A minibinder on the surface of a bacterial heme-binding protein

The binder covers a largely helical patch of a bacterial heme-binding protein, where nonpolar side chains lie among polar ones and adjoining loops complete the surface. It is a 72-residue minibinder that meets this patch with several of its strands.

Target sequence: MSAGAETPQLTTETIQKVLAAAVAKAREIKVPMGISVVDQGGNLVGFIKMEGTFVHTNHTSYSKAYTAASVRRPTHETGIPPQIATELASTTGGKFTALPGGFPLIADGQVIGAIGVGGGNAEQDMAVARAGAGAVK

Starting binder sequence: DDDHGFQNEDEDGNYFGLARKMFVRGYLYFLFVIYSKKTGKTSYFLLRRDKRGNNPIFILKSKKEVKEVIAQ

Computed backbone of the complex, before any changes:
């Protein structure tokens, strides 16, 4: 480890592991998903669209990842009331979503990015996102 | 503008809205609030707009915490 590496980083290797774990879970439960990974700034750094999933997953998976990175919590655990969620969605130009299926990626107790998953129901999206997030050591 | 965050009321009697838009040390902040008539508690949700695309949302319990985040 280099002397300048004090903060864990979301590397290409980690992004690939996260995406692979999420895809594996989606295949296990037999629901095709759109899966987005963002960095700490909410910038898209990885995306897989599984065959047969819905068009909207390009956007909904990103919004869930963006939100989880922004709040640094799973999108179902923010405690943000619906009225405030609506205001946040409007103010961010549609990037914020209260929908379940976003999880922060955490290394050494620090949020290094986030994963977002769309294409199933809330439980399915969360299960796939949790599997992806669990690939981060 | 001013602290109009309590001009909206939901069906449960909570008052909510955008309380302030603030520009401090090059960052644009949006402070949203909700007041629960049932509990008497106010919750604060601070969106910071960052030029680099980092748009953190802080979930806060007090005006003191809001001031602390903005002072960073």
């Amino acid at each position: 480890m280099s002397a300048g590496a004090e903060t864990p980083q979301l590397t290409t290797e980690t992004i690939q592991k996260v995406l692979a774990a999420a895809v594996a879970k989606a295949r296990e439960i037999k629901v095709p998903m759109g899966i987005s990974v963002v960095d700490q700034g909410g910038n898209l750094v990885g995306f897989i669209k599984m065959e047969g999933t819905f068009v909207h997953t390009n956007h909904t998976s990103y919004s869930k990842a963006y939100t989880a990175a922004s709040v640094r919590r799973p999108t179902h655990e923010t405690g943000i009331p619906p009225q405030i969620a609506t205001e946040l969605a409007s103010t961010t130009g549609g990037k914020f979503t209260a929908l379940p299926g976003g999880f922060p990626l955490i290394a050494d107790g620090q949020v290094i990015g986030a994963i977002g998953v769309g294409g199933g129901n809330a439980e399915q999206d969360m299960a796939v996102a949790r599997a992806g997030a669990g690939a981060v050591k | 503008d001013d602290d109009h965050g309590f001009q909206n009321e939901d069906e449960d009697g909570n008052y909510f809205g955008l309380a302030r838009k603030m520009f401090v040390r090059g960052y644009l902040y949006f402070l949203f609030v909700i007041y629960s008539k049932k509990t008497g508690k106010t919750s604060y949700f601070l969106l910071r707009r960052d030029k680099r695309g980092n748009n953190p949302i802080f979930i806060l319990k007090s005006k003191k915490e809001v001031k602390e985040v903005i002072a960073q």

All structures and outcomes described here are computed, and none comes from a binding experiment. Every mutation is in the binder, and each variant is built on and compared with the baseline, the best design up to that point.

The first variant, p.Phe45Ile, alters a ring on strand 4 that rests against target Ile80, Pro81 and Ile84. It is predicted to be deleterious. No reliable bound structure emerges, but the shorter, branched isoleucine probably cannot span this nonpolar patch as a ring does.

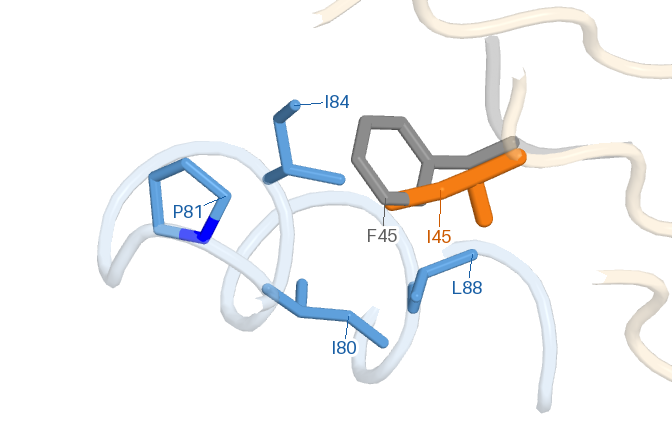
The p.Phe45Ile site with target Ile80, Pro81, Ile84 and Leu88, the old side chain in gray, the new in orange and target residues in blue. Dashes in these pictures mark polar contacts in a single prediction; a bond that most other predictions lack is treated as absent in the text.

On strand 5, p.Asn55Ser changes a residue that lies against target Tyr66, hydrogen-bonds to it and makes a backbone hydrogen bond to target Ser70. The variant comes out behind in the prediction. Its placement is uncertain, though serine may be too short to keep the tyrosine contact.

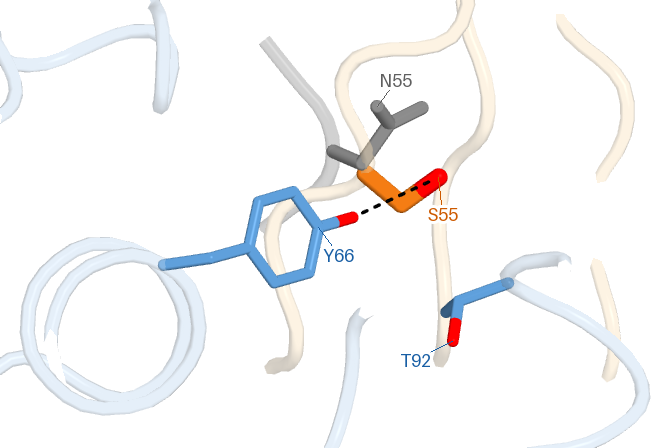
The p.Asn55Ser site with target Tyr66 and Thr92.

The pair p.Ile57Phe/p.Ile59Asp lies further along that strand. Binder Ile57 shares a backbone-to-backbone hydrogen bond with target Ser70 and nestles among Ser70, Val71, Leu88 and Phe96, while binder Ile59 touches target Arg73, Thr78 and Ile80. The calculation disfavors the pair and gives no dependable complex. Crowding at position 57 or a partly buried charge at 59 could be responsible, but the effects cannot be separated.

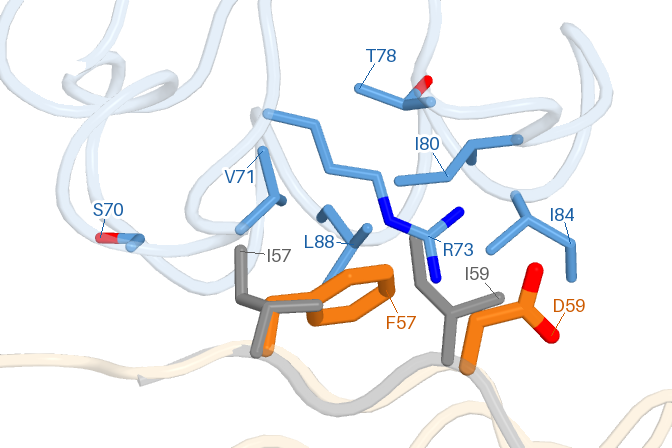
Variant p.Ile57Phe/p.Ile59Asp laid onto the earlier design's pose, with target Ser70, Val71, Arg73, Thr78, Ile80 and Leu88.

With p.Ile57Gly, the side chain facing target Val71, Leu88 and Phe96 is removed altogether. This is predicted to be deleterious, and the binding geometry is unresolved. Glycine presumably leaves the nonpolar cluster uncovered and loosens the strand.

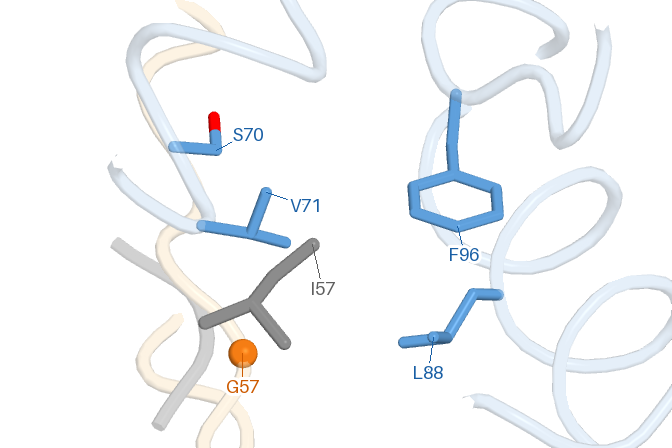
Variant p.Ile57Gly laid onto the earlier design's pose, with target Ser70, Val71, Leu88 and Phe96.

Mutation p.Leu47Asn replaces a strand 4 leucine that contacts target Thr91 and Thr92. It comes out behind, without a well-defined position on the target. The two side chains are similar in size, so the cost may lie in taking water away from a polar amide.

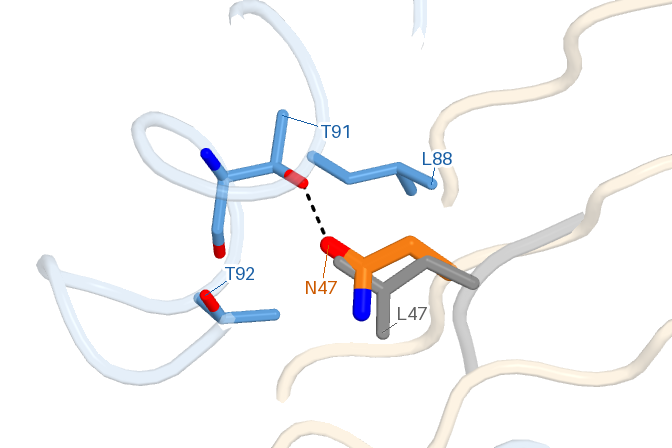
The p.Leu47Asn site with target Leu88, Thr91 and Thr92.

In p.Ile59Leu, an isomer replaces the side chain next to target Arg73, Thr78 and Ile80. The calculation disfavors it. There is no trustworthy complex to show why, although branching close to the backbone, as in isoleucine, generally suits a strand.

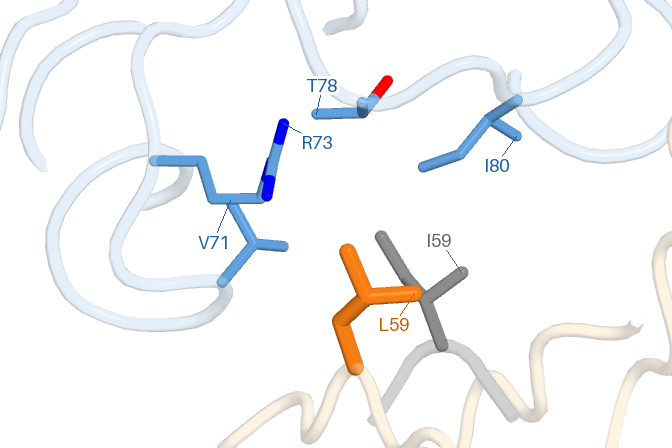
The p.Ile59Leu site with target Val71, Arg73, Thr78 and Ile80.

Mutation p.Arg52Asn falls in a binder loop, at a residue with no lasting target contact. It is predicted to be neutral, and the starting design remains the baseline. Asparagine also stays clear of the target, which likely explains the indifference.

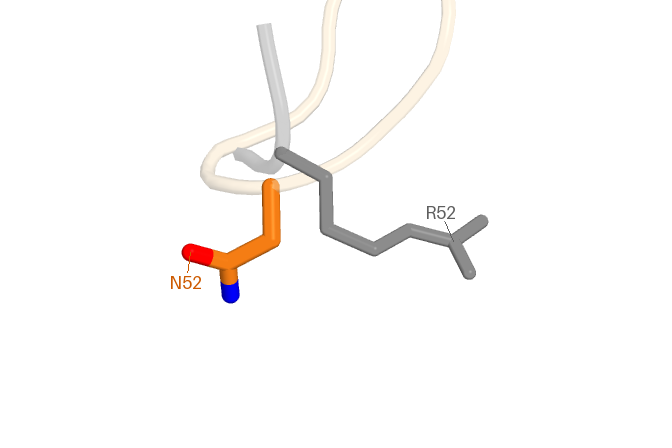
The p.Arg52Asn site, with no target residue near enough to draw.

On strand 3, p.Ile34Tyr changes a residue that touches target Pro81, Gln83 and Ile84. The variant comes out far ahead in the prediction and becomes the baseline. Tyrosine lies against Pro81 and Ile84 and gives up Gln83. The gain therefore seems to come from the quality of the fit, as a flat aromatic face is a good partner for a proline ring.

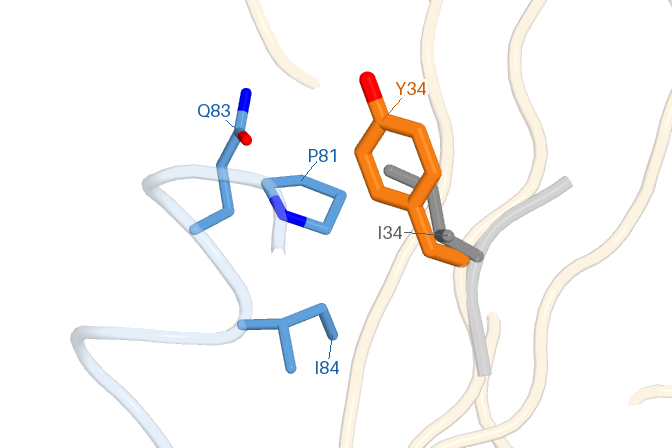
The p.Ile34Tyr site with target Pro81, Gln83 and Ile84.

Next, p.Asn55Asp alters a residue that, in this baseline, touches target Tyr66 and keeps its backbone hydrogen bond to target Ser70. The prediction is neutral, and the baseline is unchanged. Aspartate preserves both contacts and adds a hydrogen bond to Tyr66, whose value may be offset by the cost of desolvating a charge.

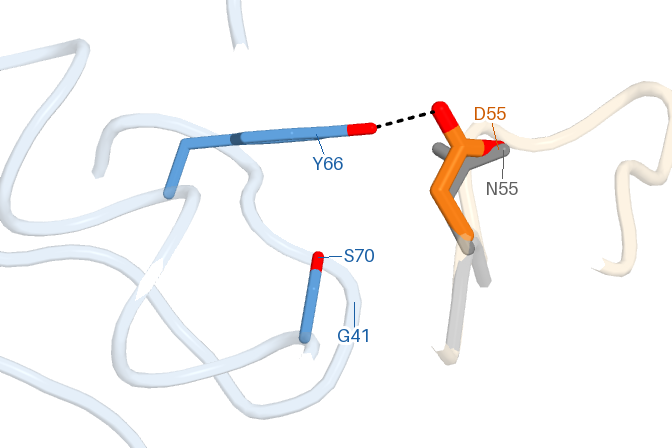
The p.Asn55Asp site with target Gly41, Tyr66 and Ser70.

Variant p.Tyr34Arg/p.Asn55Asp combines that mutation with replacement of the ring lying on target Pro81 and Ile84. It is predicted to be strongly deleterious. Arginine still reaches both residues, and aspartate again bonds to target Tyr66. Because p.Asn55Asp alone is neutral, arginine is the likely cause: a flexible, charged chain can touch the same residues as a ring without fitting them as well.

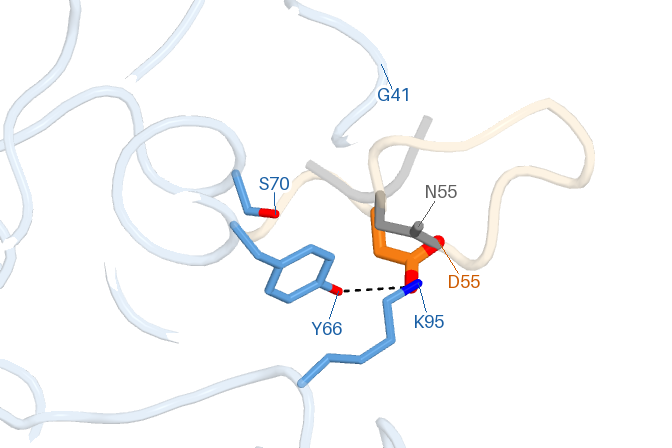
The p.Asn55Asp site of this pair, with target Gly41, Tyr66, Ser70 and Lys95.

In p.Arg49Ile/p.Gly53Gln, the original arginine hydrogen-bonds to the backbone of target Thr91, and the glycine grazes target Gly41 and Gly42. The pair comes out behind. Isoleucine makes no persistent contact, and glutamine only brushes target Gly41 and Lys95. Loss of the hydrogen bond is a plausible cause, but neither mutation is examined alone.

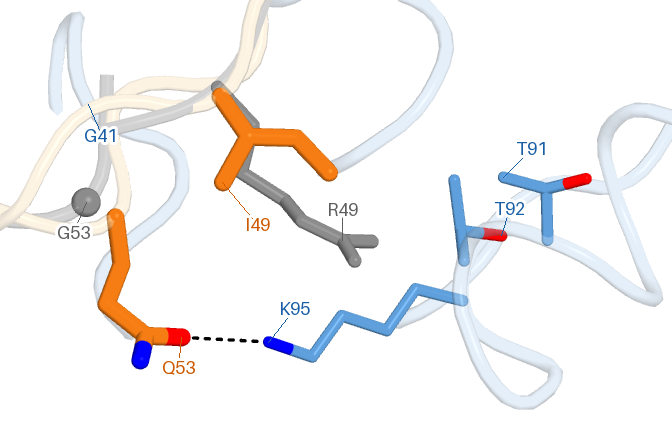
The p.Arg49Ile/p.Gly53Gln sites with target Gly41, Thr91, Thr92 and Lys95.

Mutation p.Phe30Tyr adds a hydroxyl to a strand 3 ring that rests on target Thr91. It comes out level with the baseline and is not kept. The contact persists, suggesting that the hydroxyl is accommodated but adds little.

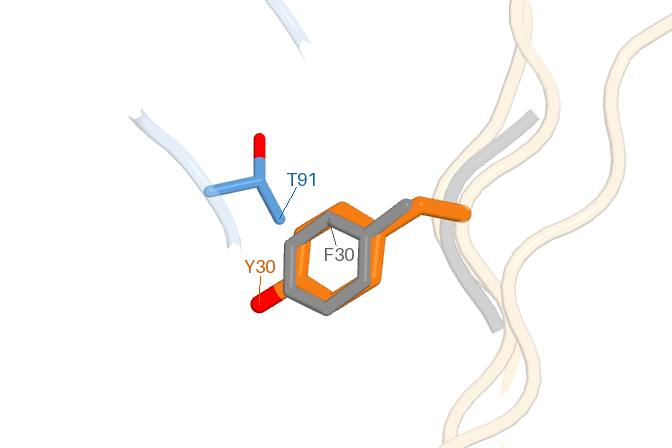
The p.Phe30Tyr site with target Thr91.

With p.Ile57His, an imidazole replaces the side chain among target Ser70, Val71, Leu88 and Phe96. The calculation strongly disfavors it and finds no convincing bound arrangement. A flat, polar ring probably matches this mostly nonpolar site in neither shape nor chemistry.

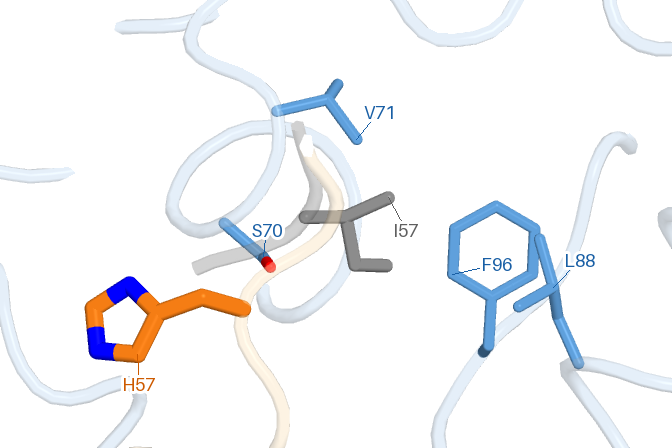
The p.Ile57His site with target Ser70, Val71, Leu88 and Phe96.

On strand 2, p.Phe16Trp changes a ring whose only partner in this baseline is target Gln83. It is predicted to be beneficial and is carried forward. Tryptophan covers both Gln83 and Ile84 of the target, while binder Phe32 loses its contact with Ile84. The broader indole appears to cover this stretch of helix well enough to outweigh that loss.

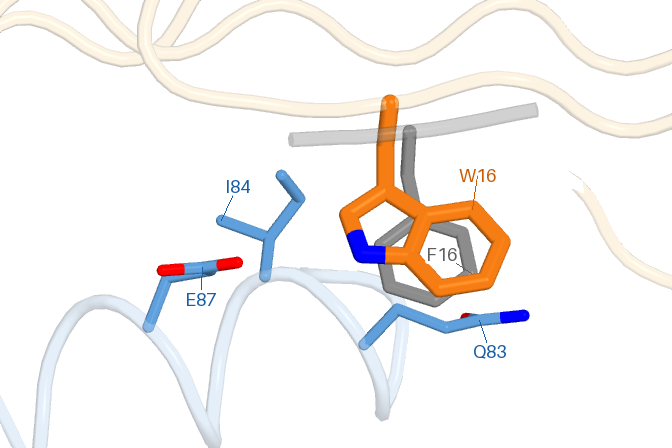
The p.Phe16Trp site with target Gln83, Ile84 and Glu87.

Mutation p.Ile57Pro affects both the backbone that pairs with target Ser70 and the side chain that meets target Val71, Leu88 and Phe96. The variant falls far behind in the prediction. Proline touches only Ser70, as binder Pro56 now does too, and the backbone bond is gone. Binder Asn55 also loses its hold on target Tyr66 and Ser70, and binder Ile59 parts from target Thr78. Proline has no amide hydrogen to donate, which probably helps unseat this whole stretch of strand.

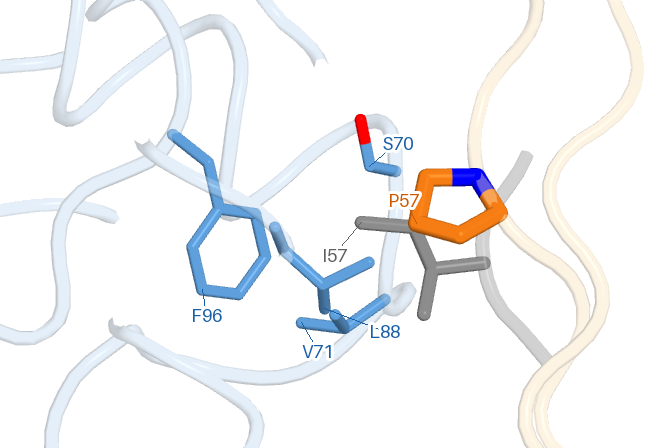
The p.Ile57Pro site with target Ser70, Val71, Leu88 and Phe96.

The pair p.Asn55Asp/p.Pro56Thr changes the asparagine beside target Tyr66 and Ser70, along with a proline that skims target Ser70 and Arg72. The calculation favors it, and both mutations enter the baseline. Aspartate adds a hydrogen bond to Tyr66, while threonine makes only glancing contact with Ser70. Binder Leu47 shifts from target Thr91 and Thr92 to Leu88, and binder Asn54 meets target Gly41. Since aspartate alone is neutral on an earlier baseline, replacing proline may let the strand settle, but without a test of threonine alone the credit belongs to the pair.

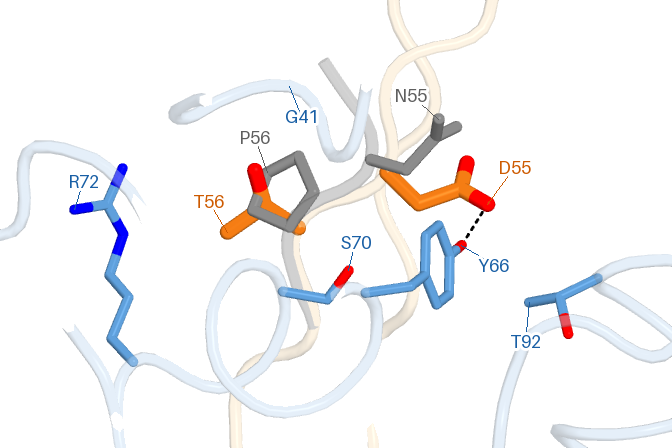
The p.Asn55Asp/p.Pro56Thr sites with target Gly41, Tyr66, Ser70, Arg72 and Thr92.

In p.Phe45Tyr, the ring over target Ile80, Pro81 and Ile84 acquires a hydroxyl. The change is predicted to be neutral, so phenylalanine stays. Tyrosine keeps the same partners, and binder Leu47 regains target Thr91. Set beside the isoleucine variant, this suggests that the ring is what matters at position 45.

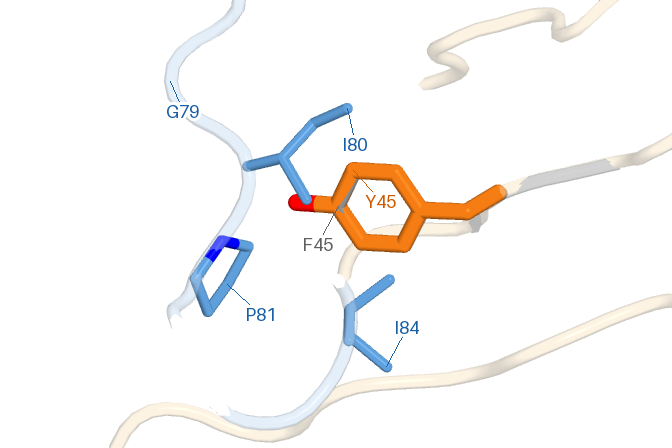
The p.Phe45Tyr site with target Gly79, Ile80, Pro81 and Ile84.

Variant p.Gln7Asn/p.Phe45Tyr joins the same ring substitution to a change at a loop residue with no stable target contact. It comes out level and is not adopted. Binder Asn7 stays free of the target and the tyrosine contacts are as before, consistent with two tolerated changes.

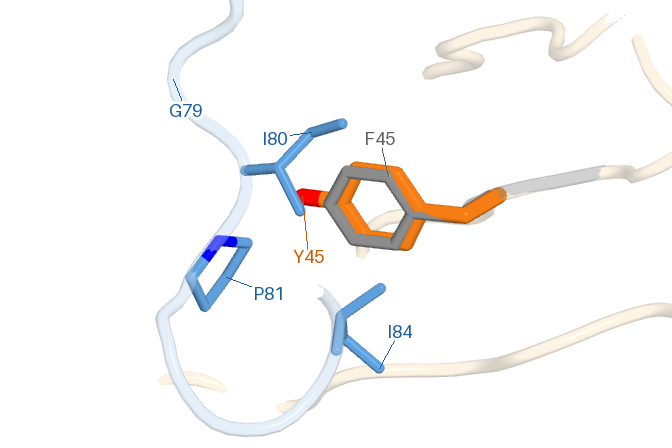
The p.Phe45Tyr site of this pair, with target Gly79, Ile80, Pro81 and Ile84.

Mutation p.Trp16His replaces the indole, which now spans target Gln83, Ile84 and Glu87. It is disfavored by the calculation. Histidine retains only Gln83, although binder Phe32 recovers its contact with Ile84. The smaller, more polar ring likely covers too little of the helix.

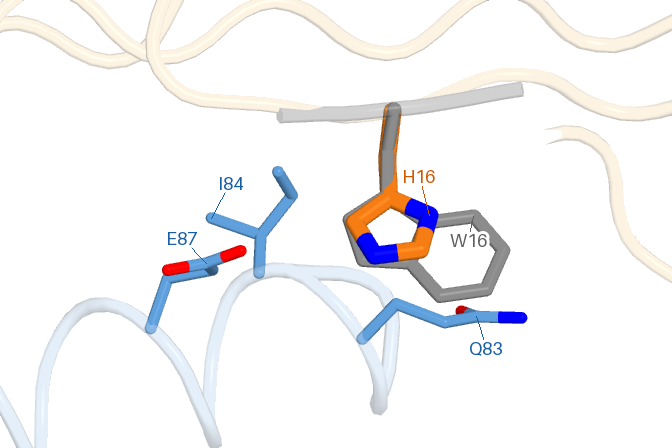
The p.Trp16His site with target Gln83, Ile84 and Glu87.

The best design overall carries p.Phe16Trp/p.Ile34Tyr/p.Asn55Asp/p.Pro56Thr. It comes out far ahead of the starting design in the prediction, and its interface is modelled with confidence.

Final binder sequence: DDDHGFQNEDEDGNYWGLARKMFVRGYLYFLFVYYSKKTGKTSYFLLRRDKRGNDTIFILKSKKEVKEVIAQ

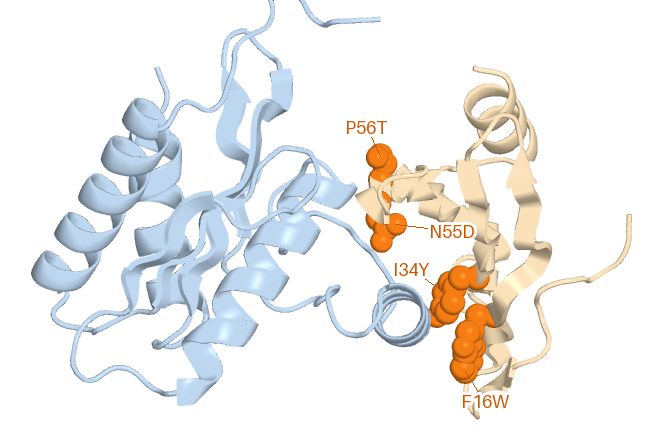
The final complex, with the target in pale blue, the binder in pale orange and side chains that differ from the start as orange spheres.

Against this target, the predictions favor aromatic cover over the surface from Ile80 to Glu87: tyrosine at binder position 34, tryptophan at 16, and phenylalanine or tyrosine at 45. Beside these, binder Phe32 and Leu47 meet target Leu88, while target Thr91 receives a ring from binder position 30, either phenylalanine or tyrosine, and a hydrogen bond from binder Arg49.

They also favor a strand 5 that can hydrogen-bond to target Ser70, with isoleucine at binder positions 57 and 59, and with Asp55 and Thr56 together, the aspartate facing target Tyr66. Binder loop positions 7 and 52 appear tolerant of the changes tried. The calculation argues against glycine, histidine or proline at 57, leucine at 59, serine at 55, asparagine at 47, histidine at 16, and giving up the ring at 34 or 45.